The starting design was a 93-residue minibinder that lay with its fourth strand against an exposed strand of its target, a Trm112 family protein from Gammaproteobacteria. Every structure and binding outcome here was computed, not measured.

Target: MKSEIISILRCPHTGEELTLFLLKDYKNRQNNNLENKLNIIKKHCVLNQLSKVLYNSSLTFLYPVIDEIPMLDPSKAIPIGSNS

Starting binder: GEKEALEILEKSQEKIYKEVRKKPMTKEEIVKIAKKNVSPGVEFKIKERGKFLKVIIRVKGTPYYSAIIFYKENGRWKPVALEIGPNRFPYFQ

Structure prediction before any mutation:
């Protein structure tokens, strides 16, 4: 997925820029405290059977990427936060 | 209501996306497919900005819309993102 494409997308809930997360790049990494938020994203990807998501800058919402297509539907957003 | 509007938009988007994903297309081909697959009572709008084309279908008198965003490659357009509204922060309108 081209970075130019991602750069024109915005979080439907917050208006924040979005960043790509690939489960395969993170799946077997040894984690430390600096990556706690990425571990939360990883858990949500595994739970929802997603290999690829976009996350907002505040790390509060994830959006599925299916067949290389971001699904920017606020009803399909996966909320993430400090409680999970 | 909201659920009915979003369901109509999701169904229209699915029909359009299935066709426009088959091959890269011209703007004119995309417009024909989109217009063929919309229900009465919607507004149809096209926005082009640089290498991006946004095809928008909005239920008249409501904030509910669907959009397919395309990227230009080799003189033709390929779908790269799907949106369903209301999106309060669209990148381009």
């Amino acid at each position: 997925m081209k970075s130019e494409i991602i750069s024109i997308l915005r979080c439907p809930h917050t208006g924040e820029e979005l960043t790509l997360f690939l489960l395969k790049d993170y799946k077997n990494r040894q984690n430390n405290n600096l990556e706690n938020k990425l571990n939360i994203i990883k858990k949500h990807c595994v739970l929802n059977q997603l290999s690829k998501v976009l996350y907002n800058s505040s790390l509060t919402f994830l959006y599925p990427v299916i067949d290389e297509i971001p699904m920017l539907d606020p009803s399909k957003a996966i909320p993430i936060g400090s409680n999970s | 209501g909201e659920k009915e509007a979003l369901e109509i938009l999701e169904k229209s988007q699915e029909k359009i996306y299935k066709e426009v994903r088959k091959k890269p297309m011209t703007k004119e081909e995309i417009v024909k497919i989109a217009k063929k697959n919309v229900s009465p009572g919607v507004e149809f709008k096209i926005k082009e900005r640089g290498k991006f084309l946004k095809v928008i279908i909005r239920v008249k008198g409501t904030p509910y819309y669907s959009a397919i965003i395309f990227y230009k490659e080799n003189g033709r357009w390929k779908p790269v993102a799907l949106e369903i509204g209301p999106n309060r922060f669209p990148y381009f309108q």

Binder Leu82 and Ile84 made backbone hydrogen bonds along the target's Pro70 to Leu72 stretch. Binder Phe52, Tyr71 and Val80 covered the target helix bearing Glu4, Ile5 and Ile8, while the binder's tail met the target loop from Arg10 to Gly15. This design was the first lead, and all edits were to the binder.

## Mutant 1

Arg21 to Asn and Leu82 to Asn replaced an arginine grazing target Asp67 and a leucine resting on target Ile69 and Met71. Carrying both, the binder was predicted to attach less firmly. Asn82 kept the backbone bonds but lost the packing, probably because a polar amide suits that greasy patch poorly.

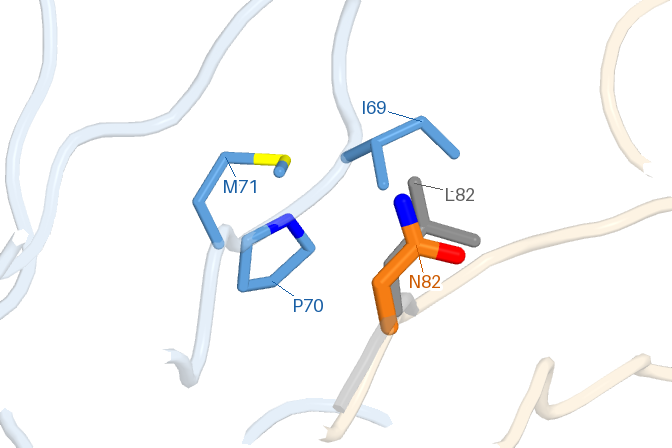
Leu82 to Asn by target Ile69, Pro70 and Met71, with the old side chain gray, the new one orange and target residues blue. In every panel, a dashed line is a polar contact in that particular model; the text follows the consensus of the predictions, so the two can differ.

## Mutant 2

Val80 to Tyr and Asn87 to Phe changed residues touching target Ile5 and Pro12, respectively. The variant was expected to bind far less tightly than the current lead. No reliable pose emerged, so crowding by the rings is only a guess.

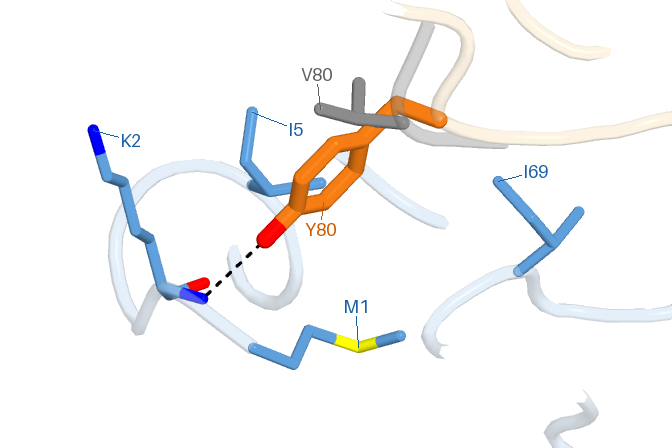
Val80 to Tyr near target Lys2, Ile5 and Ile69.

## Mutant 3

Val80 to Ile altered the contact with target Ile5, and Phe89 to Pro removed a ring lying along target His13 to Gly15. This binder was modelled as binding less avidly than the current lead. Ile80 still met target Ile5, while Pro89 shifted to target Arg10, which binder Tyr91 left. Neither edit can be blamed alone.

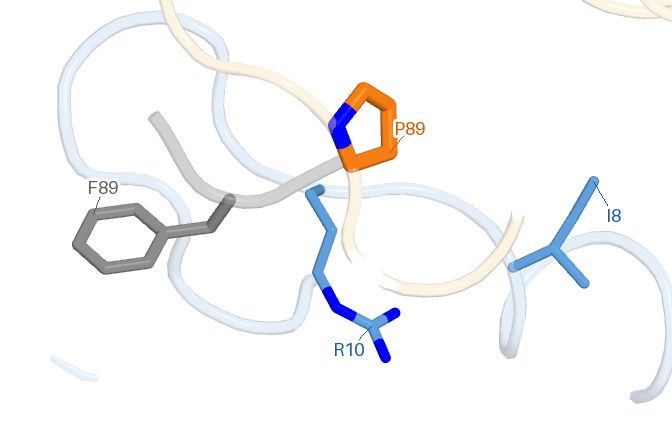
Phe89 to Pro near target Ile8 and Arg10, with the old binder overlaid on the new pose.

## Mutant 4

Phe52 to Tyr changed a ring spanning target Glu4, Ile5 and Ile8, and Glu83 to Met changed a neighbor of target Leu72. Together they were computed to be roughly neutral for binding. Tyr52 retained only target Ile8, Met83 stayed on target Leu72, and binder Ile84 reached target Pro74, so losses and gains may have cancelled.

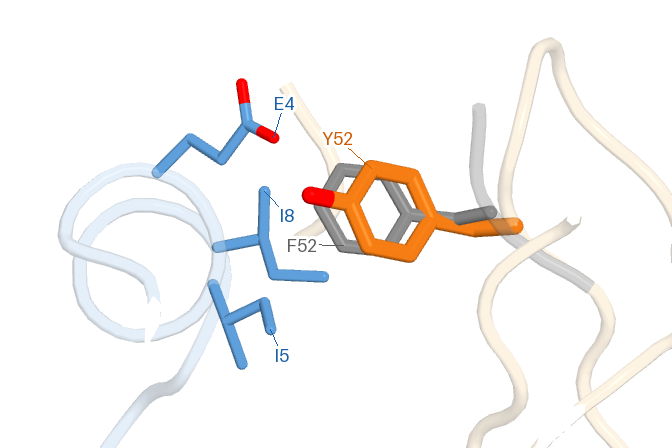
Phe52 to Tyr against target Glu4, Ile5 and Ile8.

## Mutant 5

Glu10 to Arg reversed a negative charge near target Asp73, joined by Glu83 to Met beside target Leu72. The bottom line was improved predicted binding, and this became the current lead. Binder Arg10 formed a salt bridge with target Asp73 and a hydrogen bond to target Ser75. Turning repulsion into attraction plausibly helped, though Met83, a better hydrophobic match for the target leucine, may share the credit.

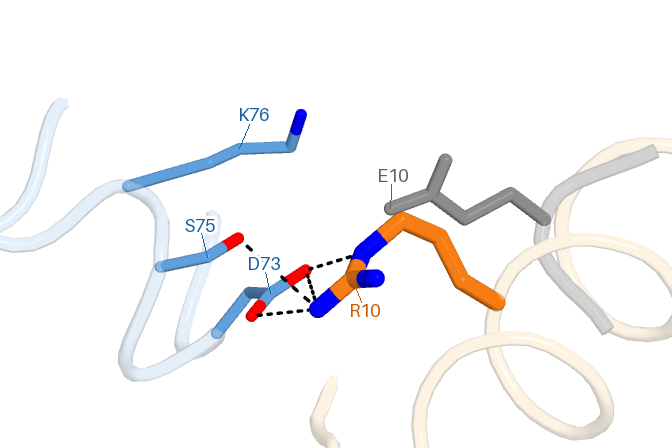
Glu10 to Arg near target Asp73, Ser75 and Lys76.

## Mutant 6

Leu82 to Ala shortened the side chain on target Ile69 and Met71, and Tyr91 to Leu replaced the ring on target Arg10. So here was the deal: predicted binding was much worse. Ala82 kept only its backbone bonds and Leu91 merely brushed the target, suggesting that strand pairing needs side-chain support.

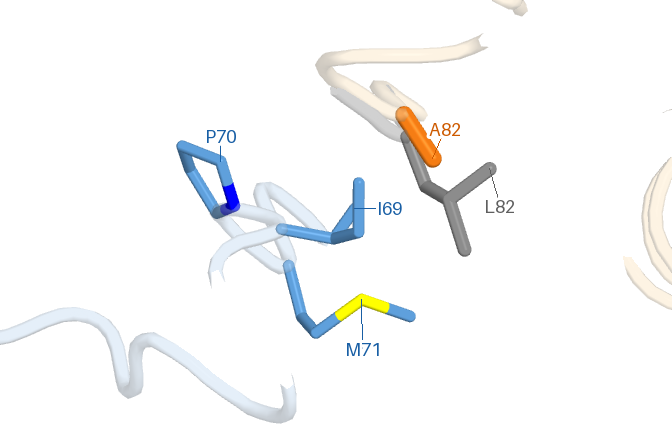
Leu82 to Ala by target Ile69, Pro70 and Met71.

## Mutant 7

Leu82 to Trp, Ile84 to Trp and Tyr91 to Ser changed the residues against the target's Ile69/Met71 pair, Asp73 and Arg10, respectively. With these, the binder was predicted to attach far less firmly. Both tryptophans preserved the strand pairing, but Trp82 missed target Ile69 and Ser91 made no lasting contact. Bulk apparently could not replace fit.

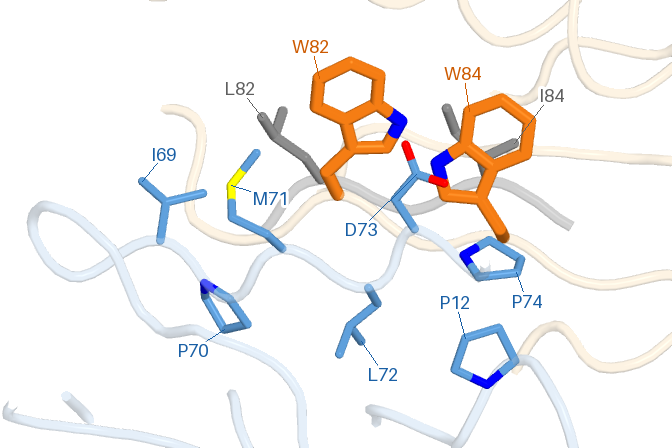
Leu82 to Trp and Ile84 to Trp along target Ile69 to Pro74.

## Mutant 8

Tyr71 to Ser removed a side chain that covered target Lys2, Glu4 and Ile5 and hydrogen-bonded to that glutamate. Pro79 to Ala changed a residue skimming target Ile69. The variant was expected to bind less tightly than the current lead. Ala79 skimmed the same spot, but Ser71 lost contact, making it the likelier cause.

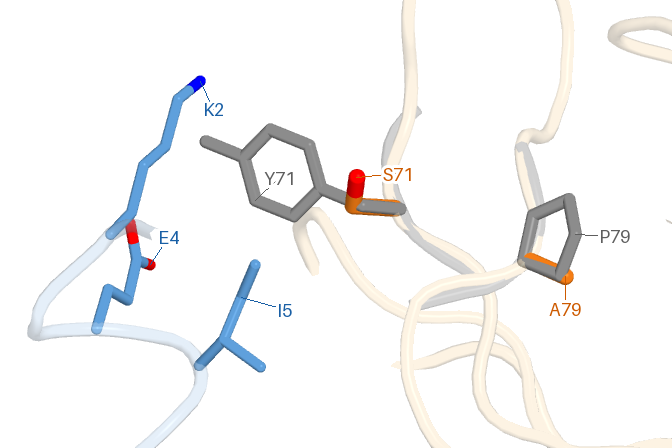
Tyr71 to Ser and Pro79 to Ala, with target Lys2, Glu4 and Ile5.

## Mutant 9

Val80 to Trp enlarged the residue on target Ile5, and Leu82 to Met changed the one on target Ile69 and Met71. This binder was modelled as binding far less avidly than the current lead. It could not be placed confidently, which, as with tyrosine, hints that position 80 lacks room for an aromatic ring.

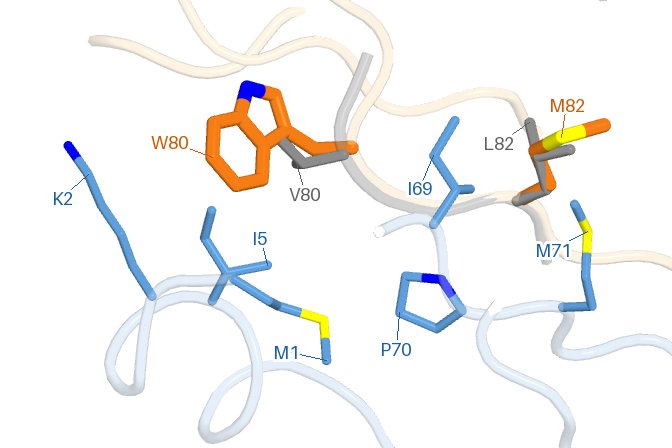
Val80 to Trp and Leu82 to Met near target Ile5, Ile69 and Met71.

## Mutant 10

Tyr17 to Leu, Leu82 to Tyr and Tyr91 to Thr replaced residues that respectively grazed target Ile69, covered target Ile69 and Met71, and leaned on target Arg10. The combination was computed to be unfavorable for binding. Leu17 and Thr91 kept similar contacts, but Tyr82 lost target Ile69, as tryptophan had, perhaps because flat rings fit poorly there.

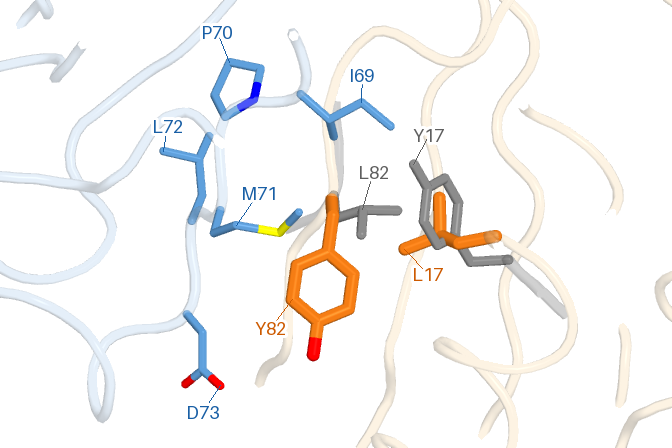
Leu82 to Tyr and Tyr17 to Leu along target Ile69 to Asp73.

## Mutant 11

Ala81 to Leu enlarged a residue tucked against target Leu9 and Pro70, and Phe89 to Asp put a charge where a ring had met target Pro12, Thr14 and Gly15. The bottom line was much poorer predicted binding. Crowding at position 81 is plausible, but there was no dependable pose to check.

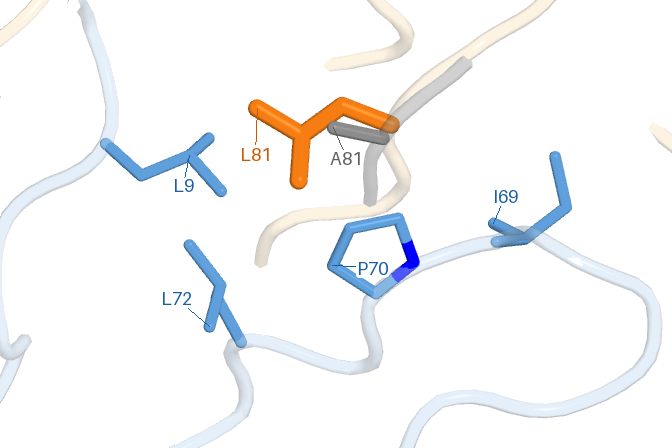
Ala81 to Leu near target Leu9, Pro70 and Leu72.

## Mutant 12

Met83 to Ile changed the partner of target Leu72, and Phe89 to Pro removed the ring on target Pro12, Thr14 and Gly15. Here, the prediction was about the same binding. Ile83 held its contact while Pro89 made no stable one, suggesting that the ring was dispensable in this background.

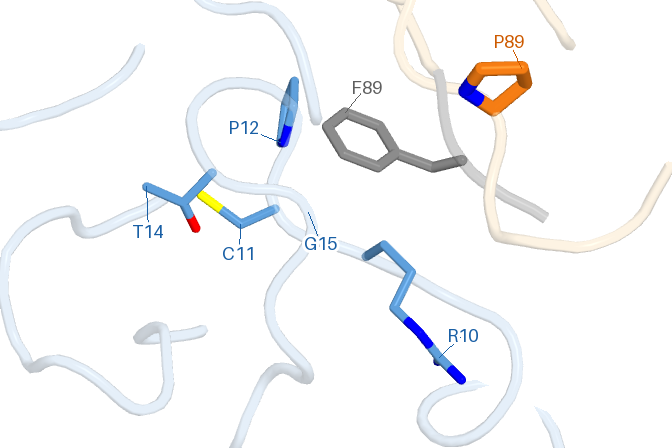
Phe89 to Pro by target Pro12, Thr14 and Gly15.

## Mutant 13

Binder Arg10 to Ser removed the partner of target Asp73 and Ser75, while Tyr91 to Gln replaced the ring on the target's own Arg10. Carrying both, the binder was predicted to attach less firmly. Neither new residue held a contact, and the missing salt bridge probably contributed.

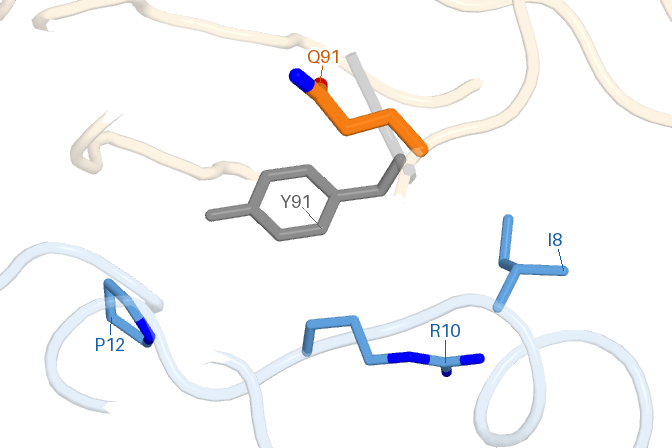
Tyr91 to Gln near target Ile8, Arg10 and Pro12.

## Mutant 14

Leu6 to Phe and Lys54 to Phe changed residues without persistent target contacts, and Phe89 to Tyr altered the ring on target Pro12, Thr14 and Gly15. The variant was expected to bind more tightly and became the current lead. Phe6 reached target Pro74 and Phe54 met target Ile8, while Tyr89 came off the loop. The added hydrophobic packing seems the likeliest explanation, although no edit was isolated.

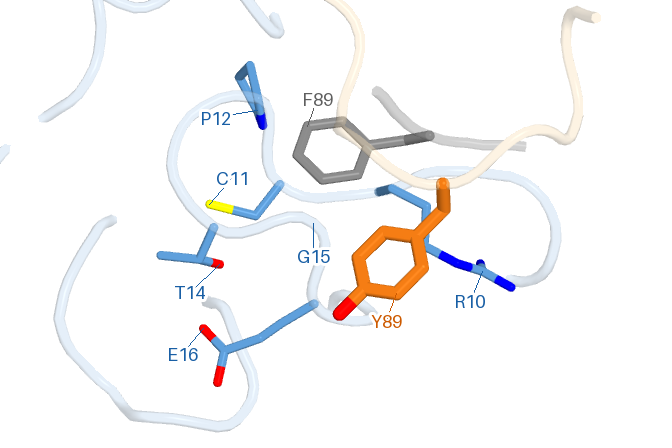
Phe89 to Tyr by target Arg10, Pro12, Thr14 and Gly15.

## Mutant 15

Binder Arg10 to Asn replaced the link to target Asp73 and Ser75, and Phe52 to Ile replaced the ring across target Glu4, Ile5 and Ile8. This binder was modelled as binding far less avidly than the current lead. Asn10 hardly reached target Asp73, Ile52 kept only target Ile8, and packing on target Pro74 vanished. These losses apparently outweighed new polar contacts elsewhere.

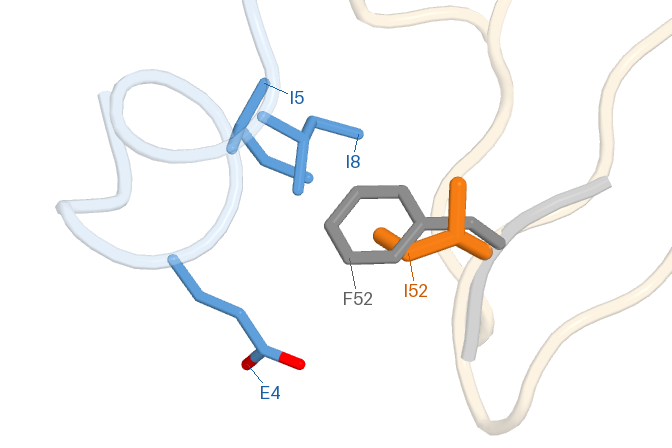
Phe52 to Ile against target Glu4, Ile5 and Ile8.

## Mutant 16

Leu82 to Met and Ile84 to Thr changed strand residues covering target Ile69, Met71, Asp73 and Pro74. Tyr91 to His changed one now just brushing target Ile8 and Arg10. The set was computed to be unfavorable for binding. Met82 kept leucine's contacts and His91 settled on target Ile8, but Thr84 lost target Pro74, possibly through being smaller and more polar.

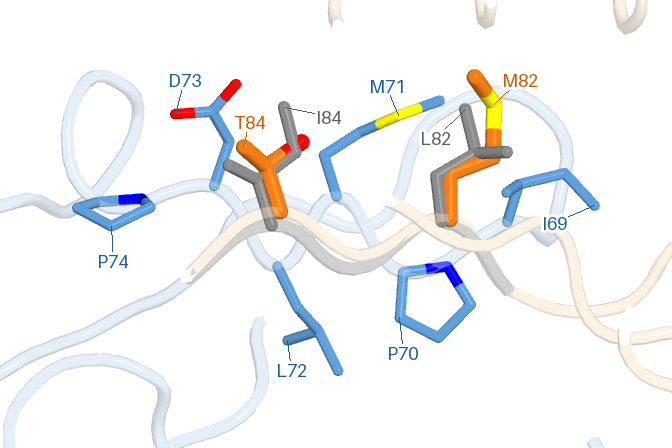
Leu82 to Met and Ile84 to Thr along target Ile69 to Pro74.

## Mutant 17

Ile57 to Glu changed a residue with no regular target contact, and Tyr91 to Ala removed the ring grazing target Ile8 and Arg10. The bottom line was improved predicted binding, and both edits were kept. Neither new residue engaged the target. Binder Arg88 gained a hydrogen bond to the backbone of target Pro12, but the contacts do not clearly explain the result.

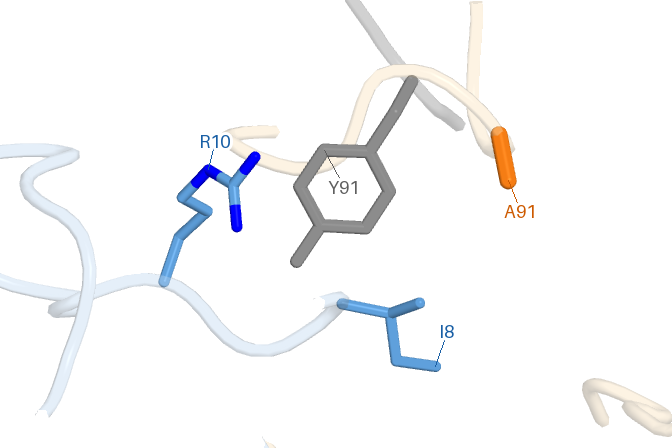
Tyr91 to Ala near target Ile8 and Arg10.

## What this target wants

Mutant 17 was the best overall, with far better predicted binding than the start. It carried Leu6 to Phe, Glu10 to Arg, Lys54 to Phe, Ile57 to Glu, Glu83 to Met, Phe89 to Tyr and Tyr91 to Ala.

Final binder: GEKEAFEILRKSQEKIYKEVRKKPMTKEEIVKIAKKNVSPGVEFKIKERGKFLFVIERVKGTPYYSAIIFYKENGRWKPVALMIGPNRYPAFQ

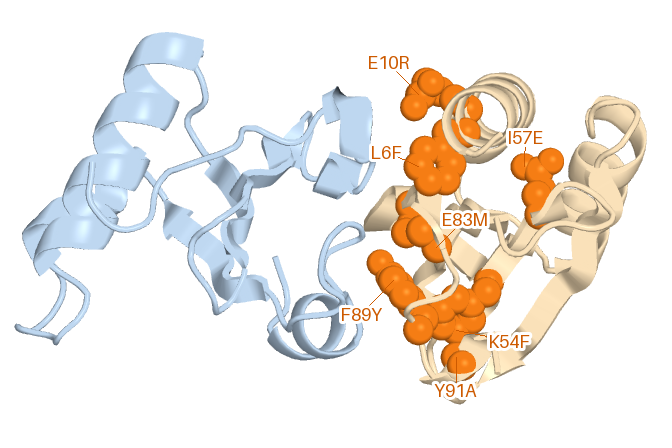
The final complex, with the target pale blue, the binder pale orange and side chains that differ from the start as orange spheres.

The predictions favored a paired strand with closely fitting hydrophobic side chains: Leu82 on target Ile69 and Met71, Met or Ile at 83 on target Leu72, and Ile84 reaching target Pro74, beside compact Val80 and Ala81. Around it, they favored aromatic Phe52, Phe54 and Tyr71 over the target's Glu4 to Ile8 helix, Phe6 on target Pro74, and a positive binder Arg10 facing target Asp73. The binder's tail was more forgiving and did not always need aromatics at 89 or 91.

Since edits came in groups, the cautions are inferences. The predictions disfavored bulky residues at binder positions 80 and 81, every tested replacement of Leu82, a polar residue at 84, loss of the rings at 52 and 71, and loss of the salt bridge to target Asp73.